# Recognizing an aromatic helical surface on a Rap1a domain protein

Exposed aromatic and aliphatic side chains offer a binder surface to bury, but the charged and polar groups among them need partners if they are to give up their water. This is the problem posed by a largely helical site on a Rap1a immunity protein domain-containing protein from Alphaproteobacteria, approached here with a 64-residue minibinder of three helices.

Target sequence: MRKAFYLLSITIVMCLNFEKANSDQWYKGGSAPFTVRDYAVACSKKSGIWINFCLAYIQGVRDYARDLNDAGYTQLFLTGRGQLFCLPKNIPLAELRNVFLLWANENPKSWNLVGASGIASAFAETWPCKLGK

Starting binder: SRMPRPLRVSLRGFLRPARAGPDTSPEAQAFIAALSDYLDAVENSDDDDEVDRARRAFLAVLYA

Predicted complex (target, then binder):
């Protein structure tokens, strides 16, 4: 009983420490990434400046994933996490934006995720990759 | 305006009625100012509270 309590307590503390240490080492609080909610709002604006802010970020997610897929890193970097996606050739950024907005509307529990994580999830659900691609 | 070269700015467009000030909307100006302030803070500030305030100020423009 005392041994089981220590094991449970140690496990909880180690999990909390891992999350805190990983978070603190990657970002200062103020420089943390914007969220799915933040980008969903920006992507929903009618103003051209906010649409450009939205599309530039989505373009970054698209371009990074294309480099990883083209280099074959998908299986090495994202083993078991299968959130990478296989976009159709020449798909417009406006369609990528619309897919993301629909996904965000359907996934309110994901609104606090890092924006890129949600965008990649939306694309992976819409355009899953085959094994080996 | 006698130099209508497509690769250069038209003199007719520059002469009159040239816009006297910024050609961007108030929303675009607020976006540029708030984003610039945030990115400057991220790059140059050692004070995490200053960076966080600038981040929240940018998000306030977004959510307005």
């Amino acid at each position: 009983m005392r041994k089981a309590f220590y094991l449970l307590s140690i496990t909880i503390v180690m999990c909390l420490n891992f999350e805190k240490a990983n978070s603190d080492q990657w970002y200062k609080g103020g420089s943390a990434p914007f969220t799915v909610r933040d980008y969903a709002v920006a992507c929903s604006k009618k103003s051209g400046i906010w649409i450009n802010f939205c599309l530039a970020y989505i373009q970054g997610v698209r371009d990074y994933a294309r480099d990883l897929n083209d280099a074959g890193y998908t299986q090495l970097f994202l083993t078991g996490r299968g959130q990478l996606f296989c976009l159709p050739k020449n798909i417009p950024l406006a369609e990528l934006r619309n897919v993301f907005l629909l996904w965000a509307n359907e996934n309110p529990k994901s609104w606090n995720l890092v924006g890129a994580s949600g965008i990649a999830s939306a694309f992976a659900e819409t355009w899953p990759c085959k094994l080996g691609k | 305006s006698r130099m209508p070269r497509p690769l250069r700015v038209s003199l007719r467009g520059f002469l009159r009625p040239a816009r006297a000030g910024p050609d961007t909307s108030p929303e675009a100006q607020a976006f540029i100012a708030a984003l610039s302030d945030y990115l400057d803070a991220v790059e140059n500030s050692d004070d995490d509270d200053e960076v966080d305030r600038a981040r929240r100020a940018f998000l306030a423009v977004l959510y307005a």

Computation, rather than experiment, lies behind every structure and every effect on binding described here. All substitutions are in the binder, and each mutant is compared with the parent sequence, the best design up to that point.

## Helices 2 and 3 against the aromatic patch

With F to L at position 31, affinity for the target is predicted to fall sharply. In helix 2 of the binder, F31 rests against target I49, W50 and F53, whereas the mutant cannot be placed reliably on the target. This parent appears to depend on the broad contact that the ring supplies.

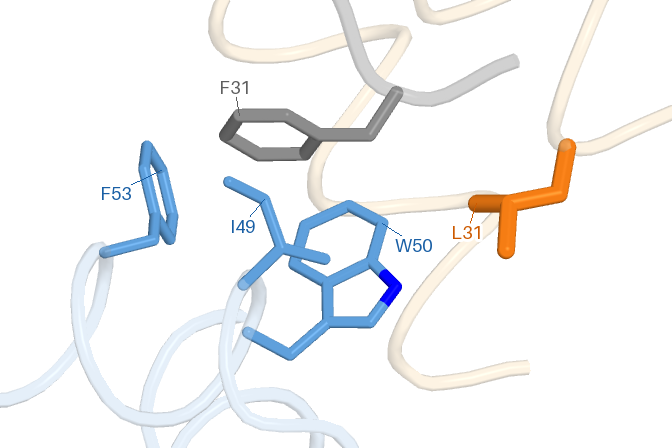
F to L at position 31, overlaid on the parent's pose near target I49, W50 and F53, with the old side chain gray, the new one orange and target residues blue. These views use one predicted model apiece and draw its polar contacts as dashes; the description keeps to bonds found in a majority of the models.

Introduced into the parent sequence, L to Q at position 62 produces a large loss in predicted binding. Binder L62, in helix 3, nestles among target D38, V41, A42 and W50, and its backbone hydrogen-bonds to target K45. The mutant has no convincing binding mode, plausibly because an amide is costly to bury in mostly nonpolar surroundings.

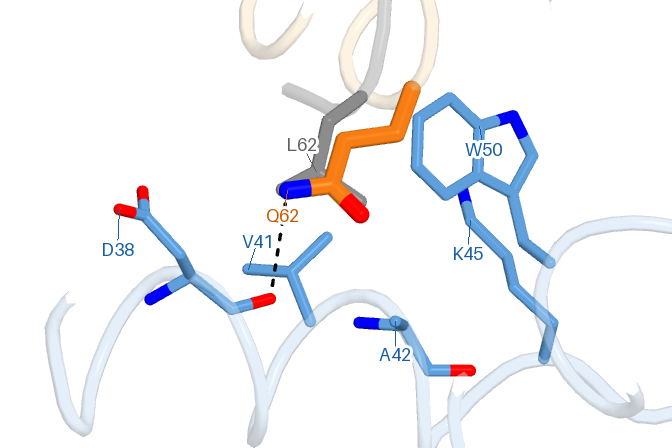
L to Q at position 62, with target D38, V41, A42, K45 and W50.

Assuming the binder acquires Y to F at position 38, the complex is expected to be less stable. Binder Y38 touches target F34 and hydrogen-bonds to the backbone of target G30. Phenylalanine keeps the ring but lacks the hydroxyl, which may explain why the mutant's placement is uncertain.

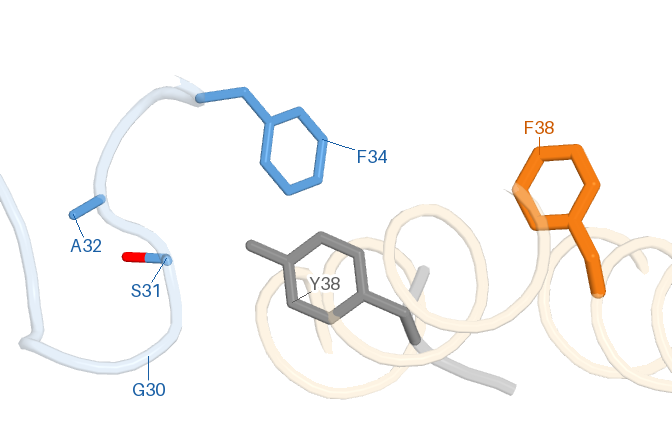
Y to F at position 38, overlaid on the parent's pose near target G30 and F34.

For L to W at position 62, the computed verdict is a severely impaired binder. No dependable complex emerges. Tryptophan is hydrophobic, but its indole is probably too large for the space that leucine occupies between target V41, A42 and W50.

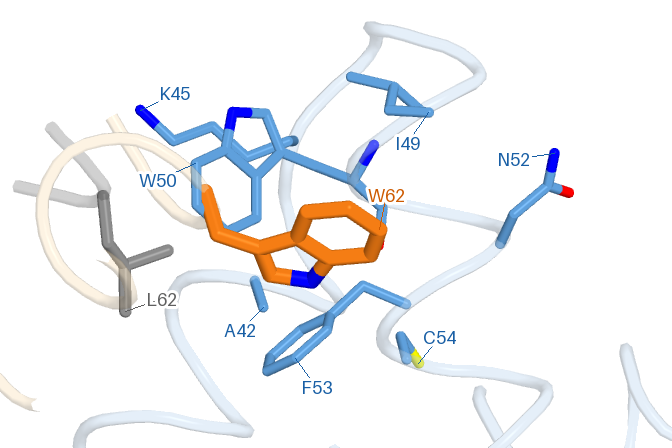
L to W at position 62, overlaid on the parent's pose near target A42, K45, W50 and F53.

In the event of F to L at position 31, L to F at position 35 and D to P at position 48, predicted affinity drops steeply. In the parent, L35 has no lasting target contact and D48 only grazes target K28, G29 and G30. The mutant finds no settled orientation. The substitution at position 31 is damaging enough alone in this parent, so the effects of the other two remain unknown.

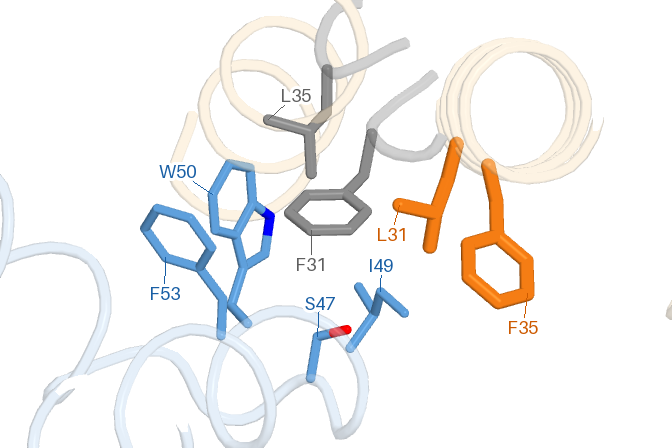
F to L at position 31 and L to F at position 35, overlaid on the parent's pose near target I49, W50 and F53.

## The amino terminus and helices 1 and 2

Introduced together, S to Q at position 1, M to V at position 3 and V to D at position 9 produce a large gain in predicted binding. None of the old residues holds a steady contact, and among the new ones only Q1 brushes the target, at S31. The binder shifts, however, bringing its P6 onto target Y64 and its L7 onto target Y57 and G60. Hydrogen bonds from binder E27 to target W50 and from binder R55 to the backbone of target P33 are lost. The added nonpolar contact seems to outweigh them, although no single substitution can be credited. This mutant becomes the parent sequence.

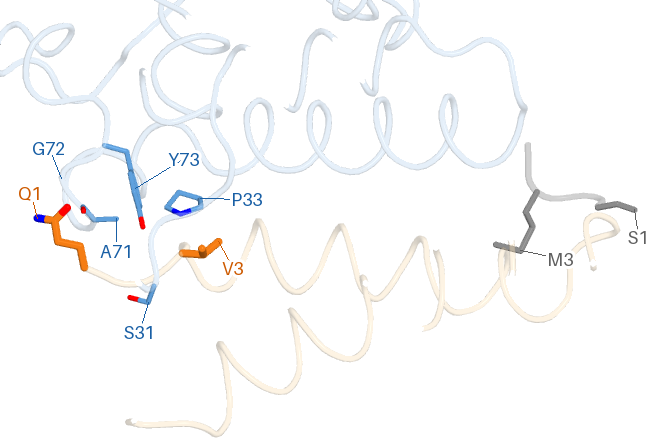
S to Q at position 1 and M to V at position 3, with the old binder overlaid on the new pose near target S31, P33 and Y73.

Should the binder acquire L to Q at position 11, the modelled complex is far less stable. Binder L11 lies against target F53 and Y57, while Q11 keeps no lasting contact. The binder moves and the new contacts of its P6 and L7 disappear, although its E27 gains hydrogen bonds to target S47 and W50. A nonpolar side chain here apparently holds helix 1 in place.

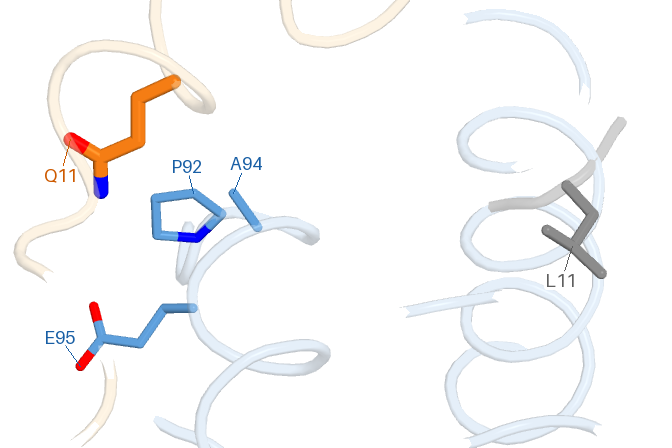
L to Q at position 11, with the old binder overlaid on the new pose and target P92, A94 and E95 drawn.

For F to L at position 31, now made in the current parent, the predicted verdict is an improved binder. Leucine meets the same target residues as phenylalanine: I49, W50 and F53. Binder E27 gains hydrogen bonds to target S47 and W50 and leans on the latter, while binder I32 leaves target I49. With helix 1 engaged, the binder can perhaps afford a smaller side chain that lets helix 2 settle differently. The substitution that harmed the starting design is thus carried forward.

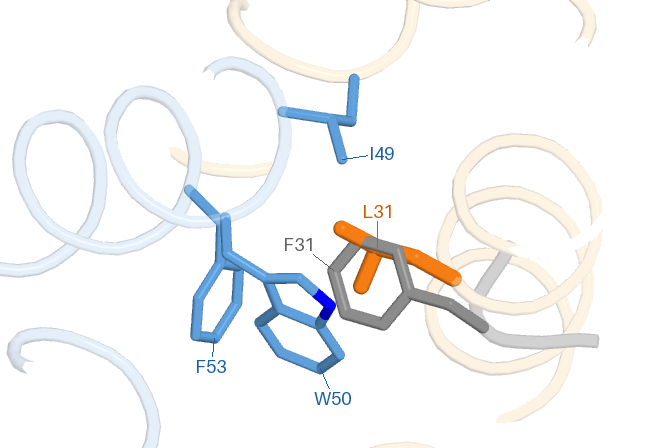
F to L at position 31, with target I49, W50 and F53.

Given L to D at position 11, affinity is expected to decrease greatly. Binder L11 now covers target F53, A56 and Y57, and the mutant yields no trustworthy complex. Burying a carboxylate there would be expensive, in keeping with the result for glutamine.

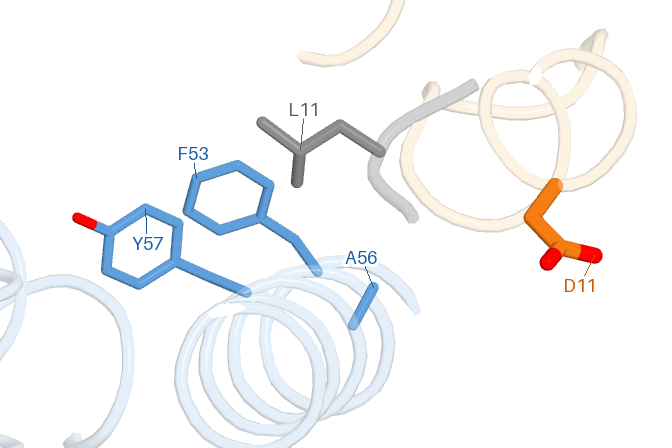
L to D at position 11, overlaid on the parent's pose near target F53, A56 and Y57.

Made in the parent sequence, L to I at position 11, F to L at position 14 and A to L at position 18 bring a heavy loss in computed binding. Alongside L11, binder F14 spans target I49, N52, F53 and A56, and binder A18 just reaches I49. The mutant cannot be positioned with confidence. All three residues stay nonpolar, which suggests that shape matters too, but their effects cannot be separated.

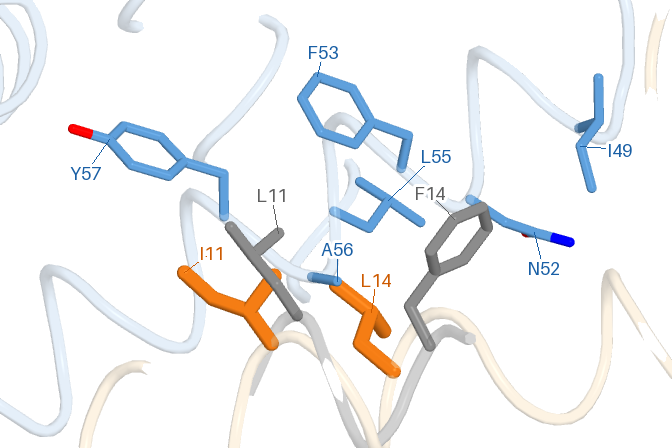
L to I at position 11 and F to L at position 14, overlaid on the parent's pose near target I49, F53, A56 and Y57.

If the binder takes on A to M at position 28, the complex is predicted to be much less stable. The methyl group of binder A28 already touches target I49. Methionine probably has too little room, and the mutant lacks a well-defined binding mode.

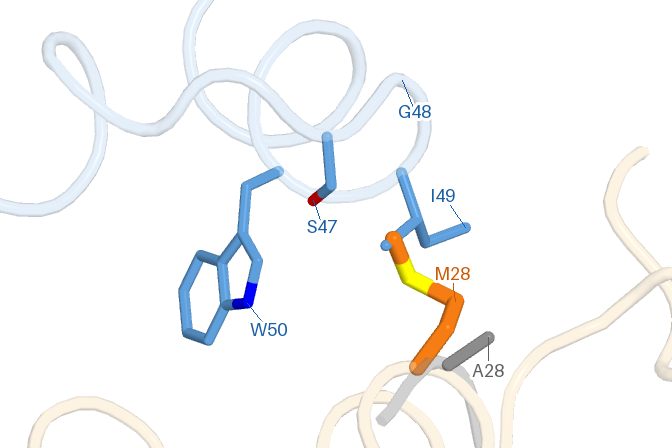
A to M at position 28, overlaid on the parent's pose near target S47, I49 and W50.

## Around target F34 and W50

For Y to W at position 38, the computed verdict is a roughly equivalent binder. In this parent, Y38 contacts target F34 without its earlier hydrogen bond, and tryptophan makes the same contact. Either ring seems adequate, and the parent keeps tyrosine.

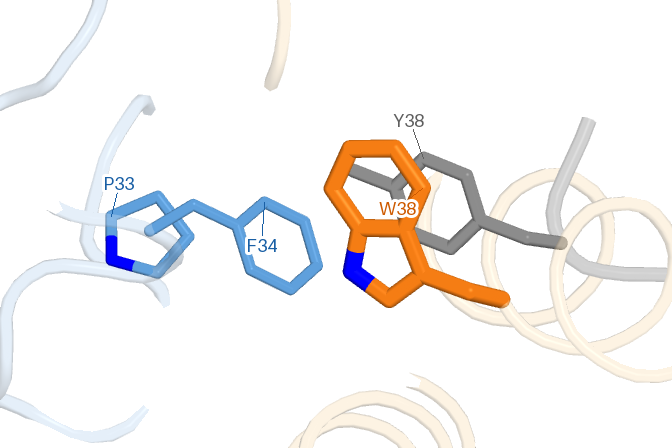
Y to W at position 38, with target P33 and F34.

In the event of L to A at position 31, modelled affinity falls a long way. Alanine retains contact with target W50 but no longer reaches I49 or F53. Binder I32 returns to target I49, while binder E27 loses its hydrogen bond to target S47 and its packing against W50. A methyl group is apparently too small to fill this site.

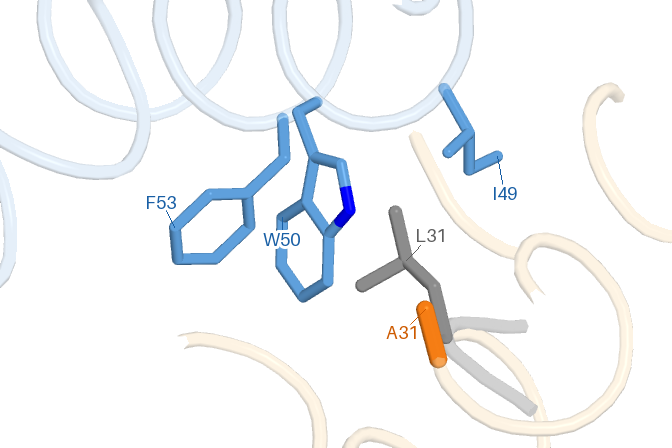
L to A at position 31, with target I49, W50 and F53.

Placed in the parent sequence, R to K at position 55 produces essentially no net change in predicted binding. Both long, cationic side chains lie along target A32 and F34 and hydrogen-bond to the A32 backbone, which probably explains the tie. Arginine stays.

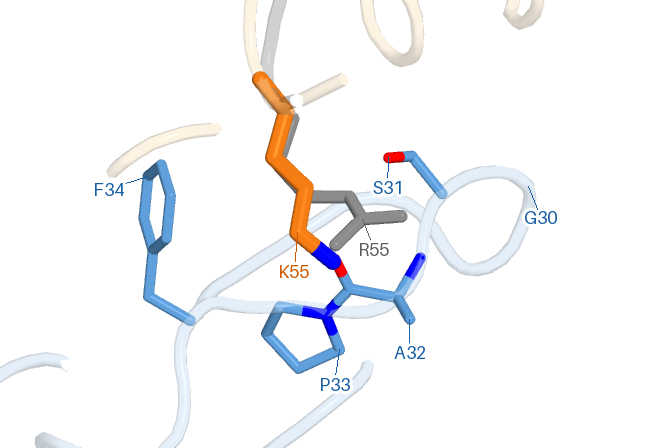
R to K at position 55, with target A32, P33 and F34.

## The periphery and the end of helix 3

Assuming V to A at position 42, the complex is expected to be more stable. Neither residue has a persistent target contact, yet the binder shifts: its V3 meets target F34, and its P4 moves from target Y64 to L68 and Y73. The effect seems indirect, and the contacts do not reveal what causes the shift. This mutant becomes the parent sequence.

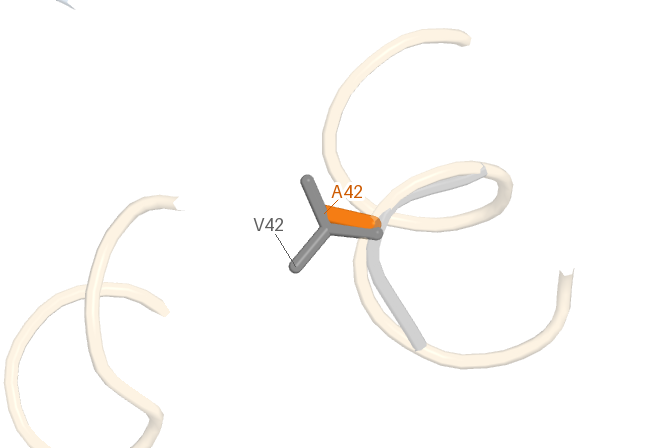
V to A at position 42, with the old binder overlaid on the new pose and no target residue near enough to draw.

For E to L at position 27, the predicted verdict is an impaired binder. Binder E27 hydrogen-bonds to target S47 and W50, whereas leucine merely skims W50. The binder shifts and gives up the recent contacts of its V3 and P4, while gaining others with target Q59, D63 and Y64. This parent probably benefits from a hydrogen-bond acceptor at position 27.

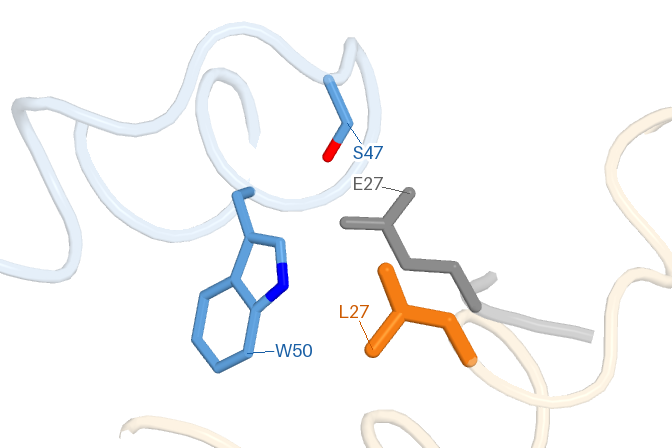
E to L at position 27, with target S47 and W50.

With F to M at position 58, V to F at position 61 and Y to K at position 63, affinity is predicted to decline drastically. In the parent, F58 sits among target F34, W50 and F53, and V61 touches target W50. Binder Y63 lies against target D38 and V41 and hydrogen-bonds to D38. The mutant has no reliable placement. Lost rings, a lost hydrogen bond or crowding could each be responsible.

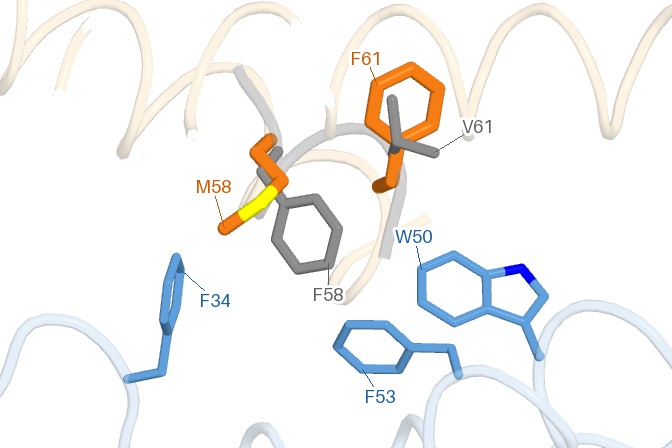
F to M at position 58 and V to F at position 61, overlaid on the parent's pose near target F34, W50 and F53.

## The interface as a whole

The best design carries S to Q at position 1, M to V at position 3, V to D at position 9, F to L at position 31 and V to A at position 42. It is predicted to bind far better than the starting binder, through a confidently modelled interface.

Final binder: QRVPRPLRDSLRGFLRPARAGPDTSPEAQALIAALSDYLDAAENSDDDDEVDRARRAFLAVLYA

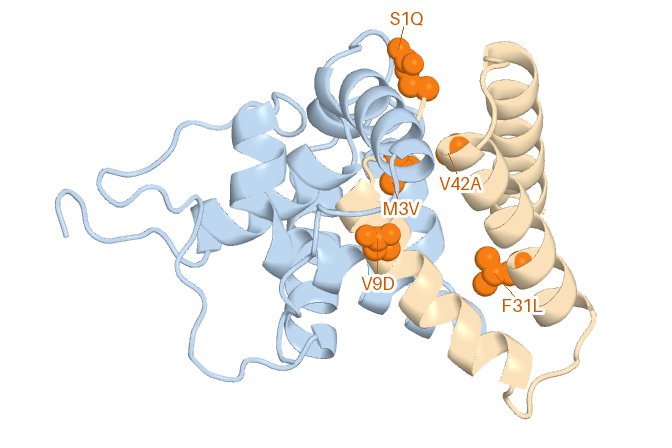
The final complex, with the target pale blue, the binder pale orange and side chains that differ from the start as orange spheres.

The predictions favor a binder that covers target F34, I49, W50, F53 and Y57 with closely fitted nonpolar side chains from all three helices. On the binder, that means leucine at positions 11 and 62, a small residue at 28 and, once helix 1 is engaged, leucine at 31. Binder F14, F58 and Y63 add aromatic contacts, though none is tested alone, and binder P4, P6 and L7 extend the interface toward target Y64, L68 and Y73. At the rim, glutamate is favored at binder position 27 for its hydrogen bonds, while position 38 accepts tyrosine or tryptophan and position 55 arginine or lysine.

The predictions disfavor polar side chains at binder positions 11 and 62, extra bulk at 28 or 62, alanine at 31 and leucine at 27. They also favor judging each substitution in its current background, since residues that hardly contact the target can change how the whole binder sits.